Q: The target is a glutaredoxin from Gammaproteobacteria: MSQREETTAVFQVYSRAGCHLCEVLIEELLALARGRATVDVRDVDTRDDWRQEYGLRVPVVELEGRFLCQFELDRAAIAQALRGNAA

The starting nanobody, numbered sequentially along its chain, is: QVQLVESGGGLVQPGGSLRLSCAASGFTISSYHMTWVRQAPGKGPEWIAVISSNGSTDRTDSTKGRFTISRDNAKNTLYLQMTSLKPEDTALYYCAKHDSKTREAEYRGPGTQVTVSS

A: All structures and outcomes here are computed predictions, not laboratory measurements.

Q: What does R103W do in the binder's CDR3?

A: Predicted affinity is lower. R103 forms a salt bridge with target E53 and rests against F67, though it sits near the like charge of target R57. The tryptophan variant has no reliable modelled pose, so contacts cannot explain the drop.

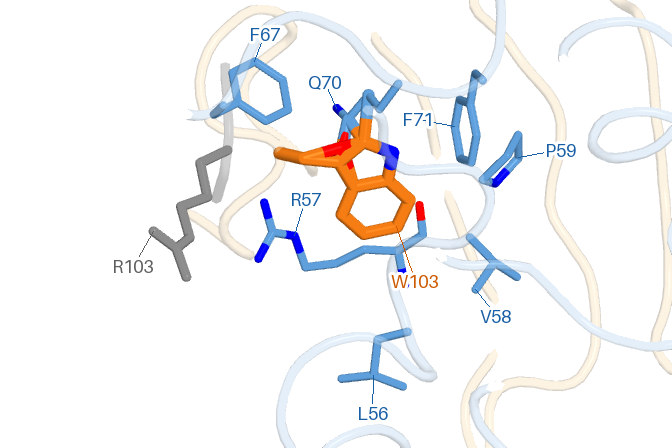
R103W near target R57, F67 and Q70, with the old side chain gray, the new one orange and target residues blue. Throughout, dashed lines are the polar contacts of just the one model drawn; a bond that most other predictions lack is treated as absent in the text.

Q: How about S56M in CDR2?

A: The edit is predicted to be helpful and enters the parent sequence. Serine only grazes target L21, whereas methionine lies against H20, L21 and V24 on a target helix. Its longer, nonpolar side chain probably covers surface that serine cannot reach.

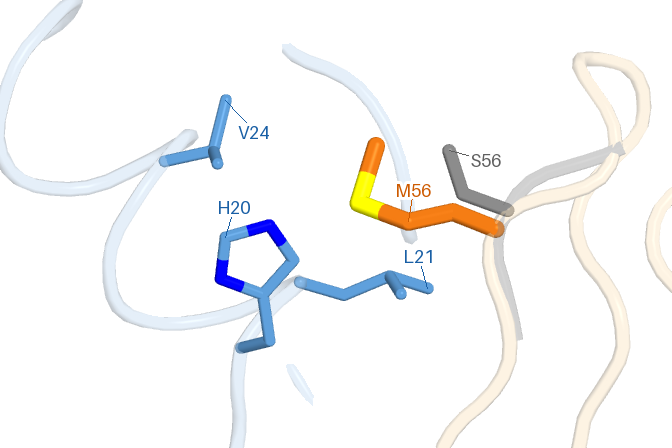
S56M beside target H20, L21 and V24.

Q: And D58L, also in CDR2?

A: Predicted affinity is much lower. D58 touches target C19, H20 and L21 and hydrogen-bonds to the backbone of the latter two. The variant cannot be placed with confidence, but a leucine side chain cannot make those bonds, which may be the cost.

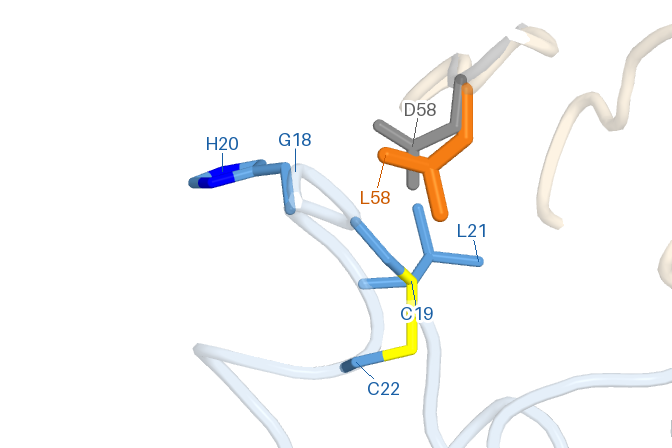
D58L, overlaid on the parent's pose, near target C19, H20 and L21.

Q: What happens with T35I in CDR1?

A: It is predicted to be very harmful. Threonine contacts target F71, while isoleucine keeps no consistent contact, and binder S100 loses a hydrogen bond to the target's Q70 backbone. The larger side chain may fit poorly here.

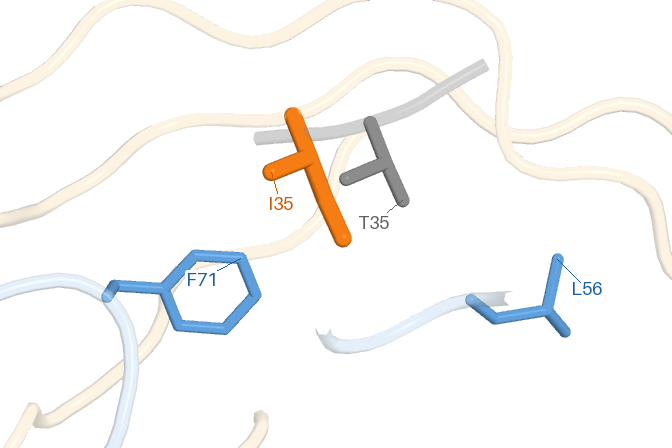
T35I with target L56 and F71.

Q: How does V50L in CDR2 fare?

A: This variant has lower predicted affinity. Both side chains meet target L21 and F71. Binder N54 gains a hydrogen bond to target E72, but binder T35 leaves F71 and S100 loses a bond to the target's Q70 backbone. The extra bulk seems to disturb neighbouring contacts.

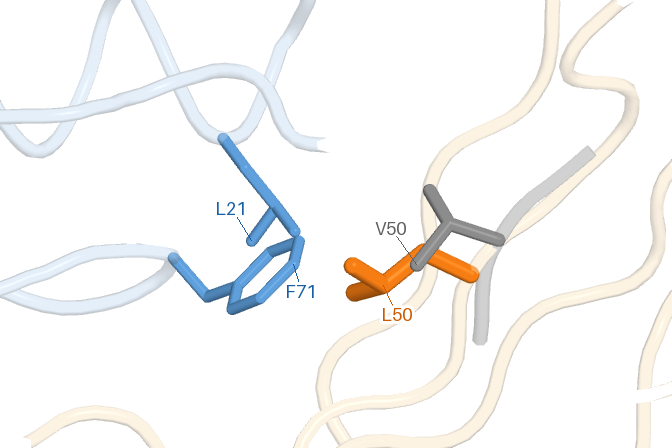
V50L with target L21 and F71.

Q: What about H33Y in CDR1?

A: It is predicted to be harmful. Tyrosine keeps histidine's contacts with target F71 and E72 and adds a hydrogen bond to E72, which binder S100 now touches too. However, the same T35 and S100 contacts disappear as with V50L, and those losses may outweigh the gains.

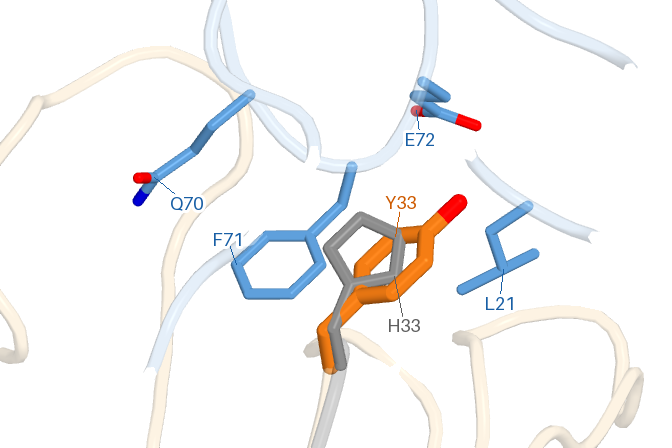
H33Y among target Q70, F71 and E72.

Q: Back in CDR2, what does D58S do?

A: Predicted affinity is higher, so S58 joins M56 in the parent sequence. Serine keeps the contact with target C19 and the hydrogen bonds to the H20 and L21 backbone, despite less packing. Alongside D58L, this suggests that hydrogen bonding matters here and a negative charge is unnecessary.

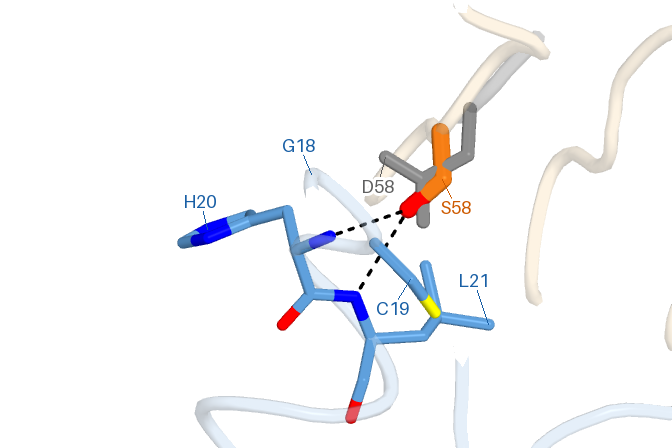
D58S beside target C19, H20 and L21.

Q: What is the effect of S100L in CDR3?

A: Predicted affinity is far lower. Serine bonds to the backbone of target Q70 through both its own backbone and its hydroxyl; leucine merely brushes target F67 and C69. Binder H33 and N54 gain hydrogen bonds, but V37, W47 and M56 lose contact with target L56, R16 and H20, respectively, suggesting that the whole interface shifts.

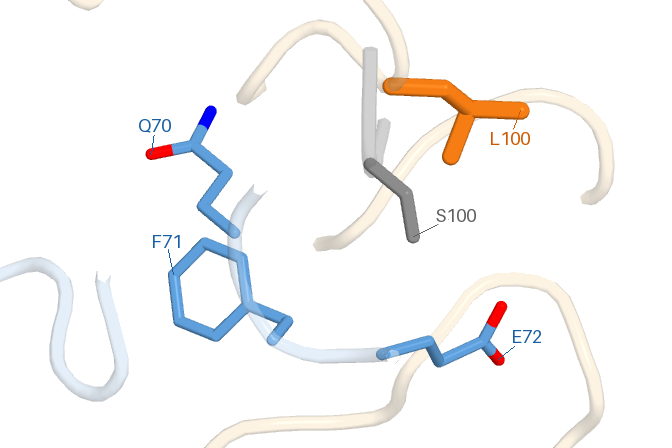
S100L near target Q70, F71 and E72.

Q: And M56K in CDR2?

A: Lysine is predicted to be strongly harmful. Methionine's packing against target H20, L21 and V24 shrinks to a glancing touch on L21. Binder S58 gains contact with L21, but S100 loses its bonds to target Q70. Length alone seems insufficient, and a charged tip probably suits this largely nonpolar patch poorly.

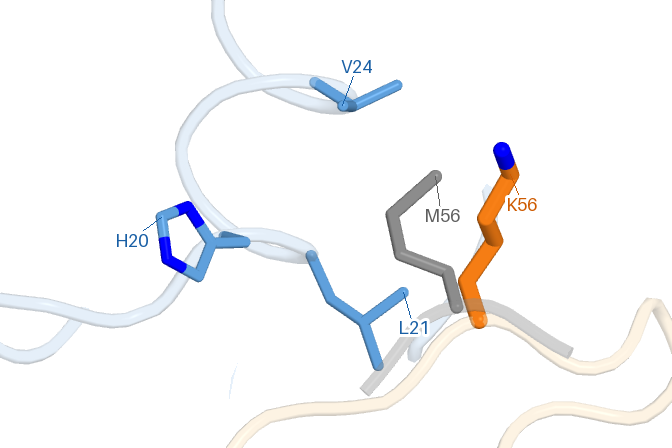
M56K with target H20, L21 and V24.

Q: What comes of R103P in CDR3?

A: It is predicted to be helpful, and the parent sequence now carries M56, S58 and P103. Proline stays against target F67, giving up the salt bridge to target E53 but also removing a positive charge near target R57. Relieved repulsion or a stiffer loop could explain the gain, though R103W shows that removing the charge is not enough.

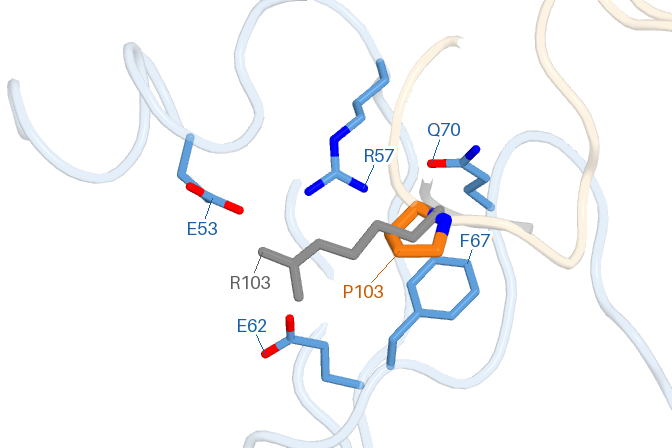
R103P near target E53, R57 and F67.

Q: How does T57L in CDR2 compare?

A: It is predicted to be harmless, with about the same affinity, and the parent sequence keeps threonine. Either residue only skims target H20 and L21, so this position probably contributes little.

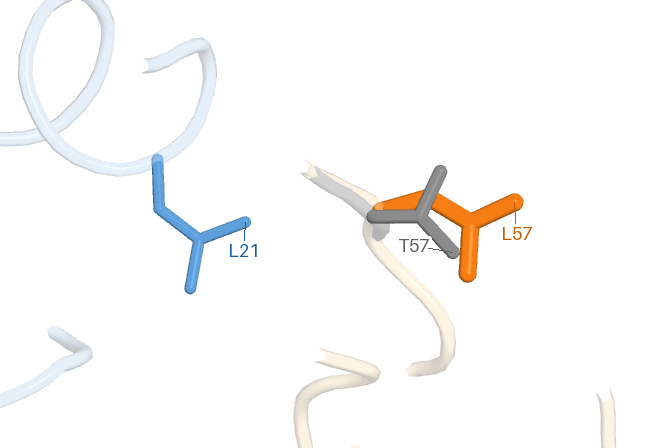
T57L near target L21.

Q: What about D99P in CDR3?

A: The variant's predicted affinity is much lower. Proline retains aspartate's backbone hydrogen bond to target Q70, and binder S58 gains packing with target H20 and L21. Yet binder S100 loses a bond to the Q70 backbone, perhaps because proline constrains the loop just beside it.

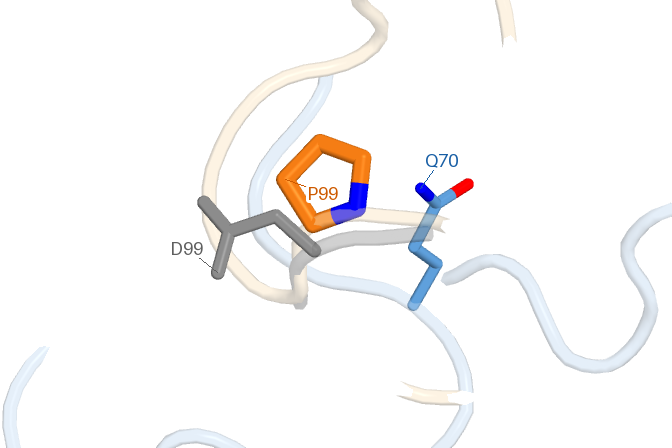
D99P beside target Q70.

Q: And S52H in CDR2?

A: This edit is predicted to be very harmful. Serine hardly reaches target L21, while histidine presses against L21 and F71. Meanwhile binder T35, V50 and M56 lose contact with target F71, L21 and V24, respectively. The ring appears to gain its place by displacing its neighbours.

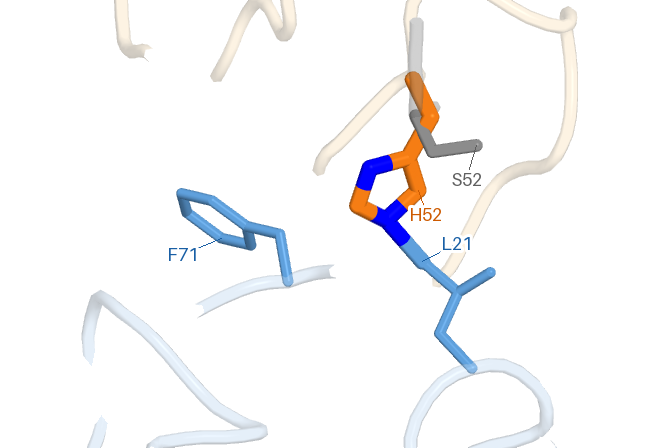
S52H with target L21 and F71.

Q: What does P103Y do in CDR3?

A: Predicted affinity is far lower. Proline sits against target F67, but the tyrosine variant yields no dependable pose to compare. Together with R103W, it suggests that large aromatic side chains are unsuitable here.

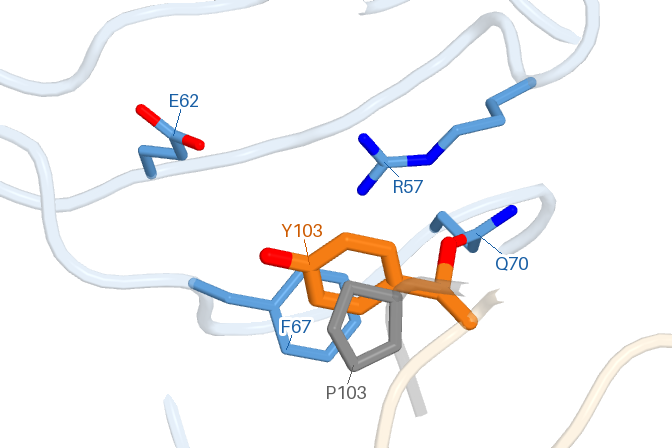
P103Y near target R57, F67 and Q70.

Q: How does S100L behave now that the parent sequence has P103?

A: Again it is predicted to be strongly harmful. Serine's bonds to target Q70 give way to faint contact with Q70 and E72, and binder M56 loses target H20. The similar result in both backgrounds points to a need for serine's small size or its hydroxyl.

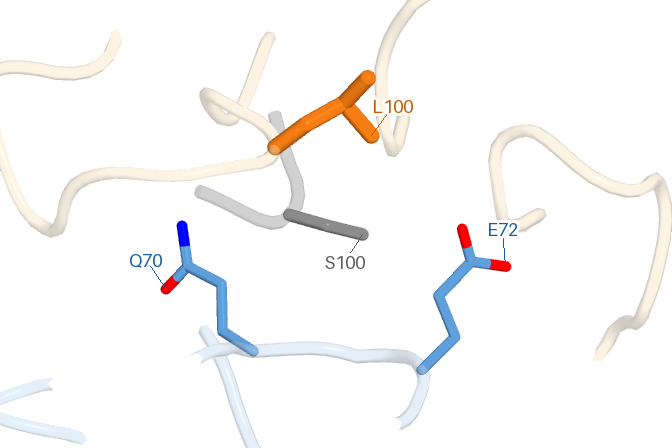
S100L beside target Q70 and E72.

Q: What happens with H98L in CDR3?

A: Leucine gives much lower predicted affinity. Histidine lies against target F71, and its flat, polar ring may offer a fit that leucine cannot. The variant's pose is too uncertain to confirm this.

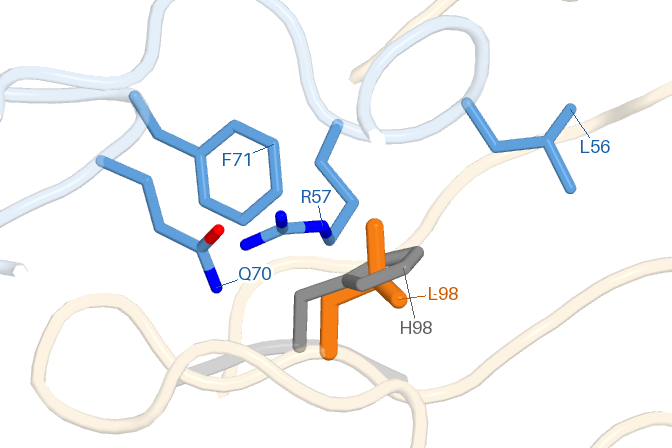
H98L among target L56, R57, Q70 and F71.

Q: And S53Y in CDR2?

A: It is predicted to be very harmful. Serine scarcely meets target E72, whereas tyrosine packs against it and forms a hydrogen bond, as does binder S100 in this variant. These added contacts do not explain the decline.

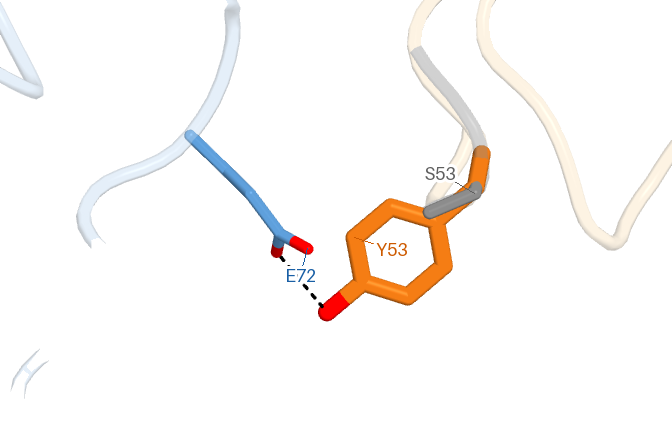
S53Y beside target E72.

Q: Which sequence ranks highest overall?

A: The one carrying S56M, D58S and R103P, with a confidently modelled interface and far higher predicted affinity than the start: QVQLVESGGGLVQPGGSLRLSCAASGFTISSYHMTWVRQAPGKGPEWIAVISSNGMTSRTDSTKGRFTISRDNAKNTLYLQMTSLKPEDTALYYCAKHDSKTPEAEYRGPGTQVTVSS

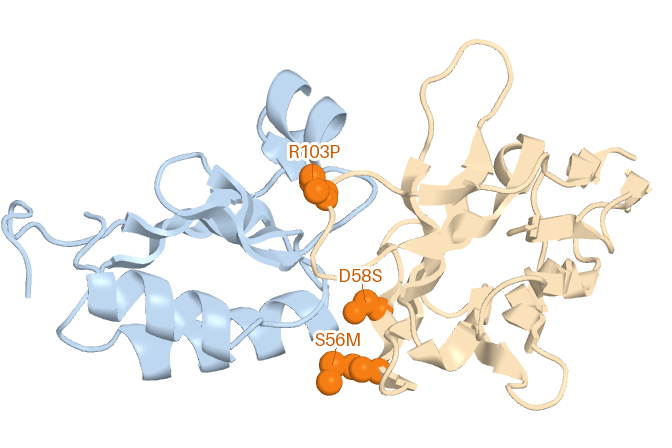
The whole final complex, with the target pale blue, the binder pale orange and the side chains changed by S56M, D58S and R103P as orange spheres.

Q: What does this target want from a binder?

A: Around the target's H20, L21 and V24, the predictions favor a flexible nonpolar side chain such as methionine at binder position 56, and a small hydrogen-bonding one such as serine at 58. At target F71, they favor keeping binder H33, T35, V50 and H98. Target Q70 is held by the backbone of binder D99, S100 and T102 and by the S100 hydroxyl, while a compact proline at binder position 103 suits target F67.

Binder framework residues V37, P45 and W47 cover target L56, and binder K101 pairs with target D74, though no variant tests these.

The predictions disfavor lysine at binder position 56, leucine at 58, 98 or 100, proline at 99, large aromatics at 103, and added bulk at 33, 35, 50, 52 or 53. New contacts alone are a poor guide: every variant that adds a hydrogen bond to target E72 has lower predicted affinity, as does every variant that loses a bond between binder S100 and target Q70.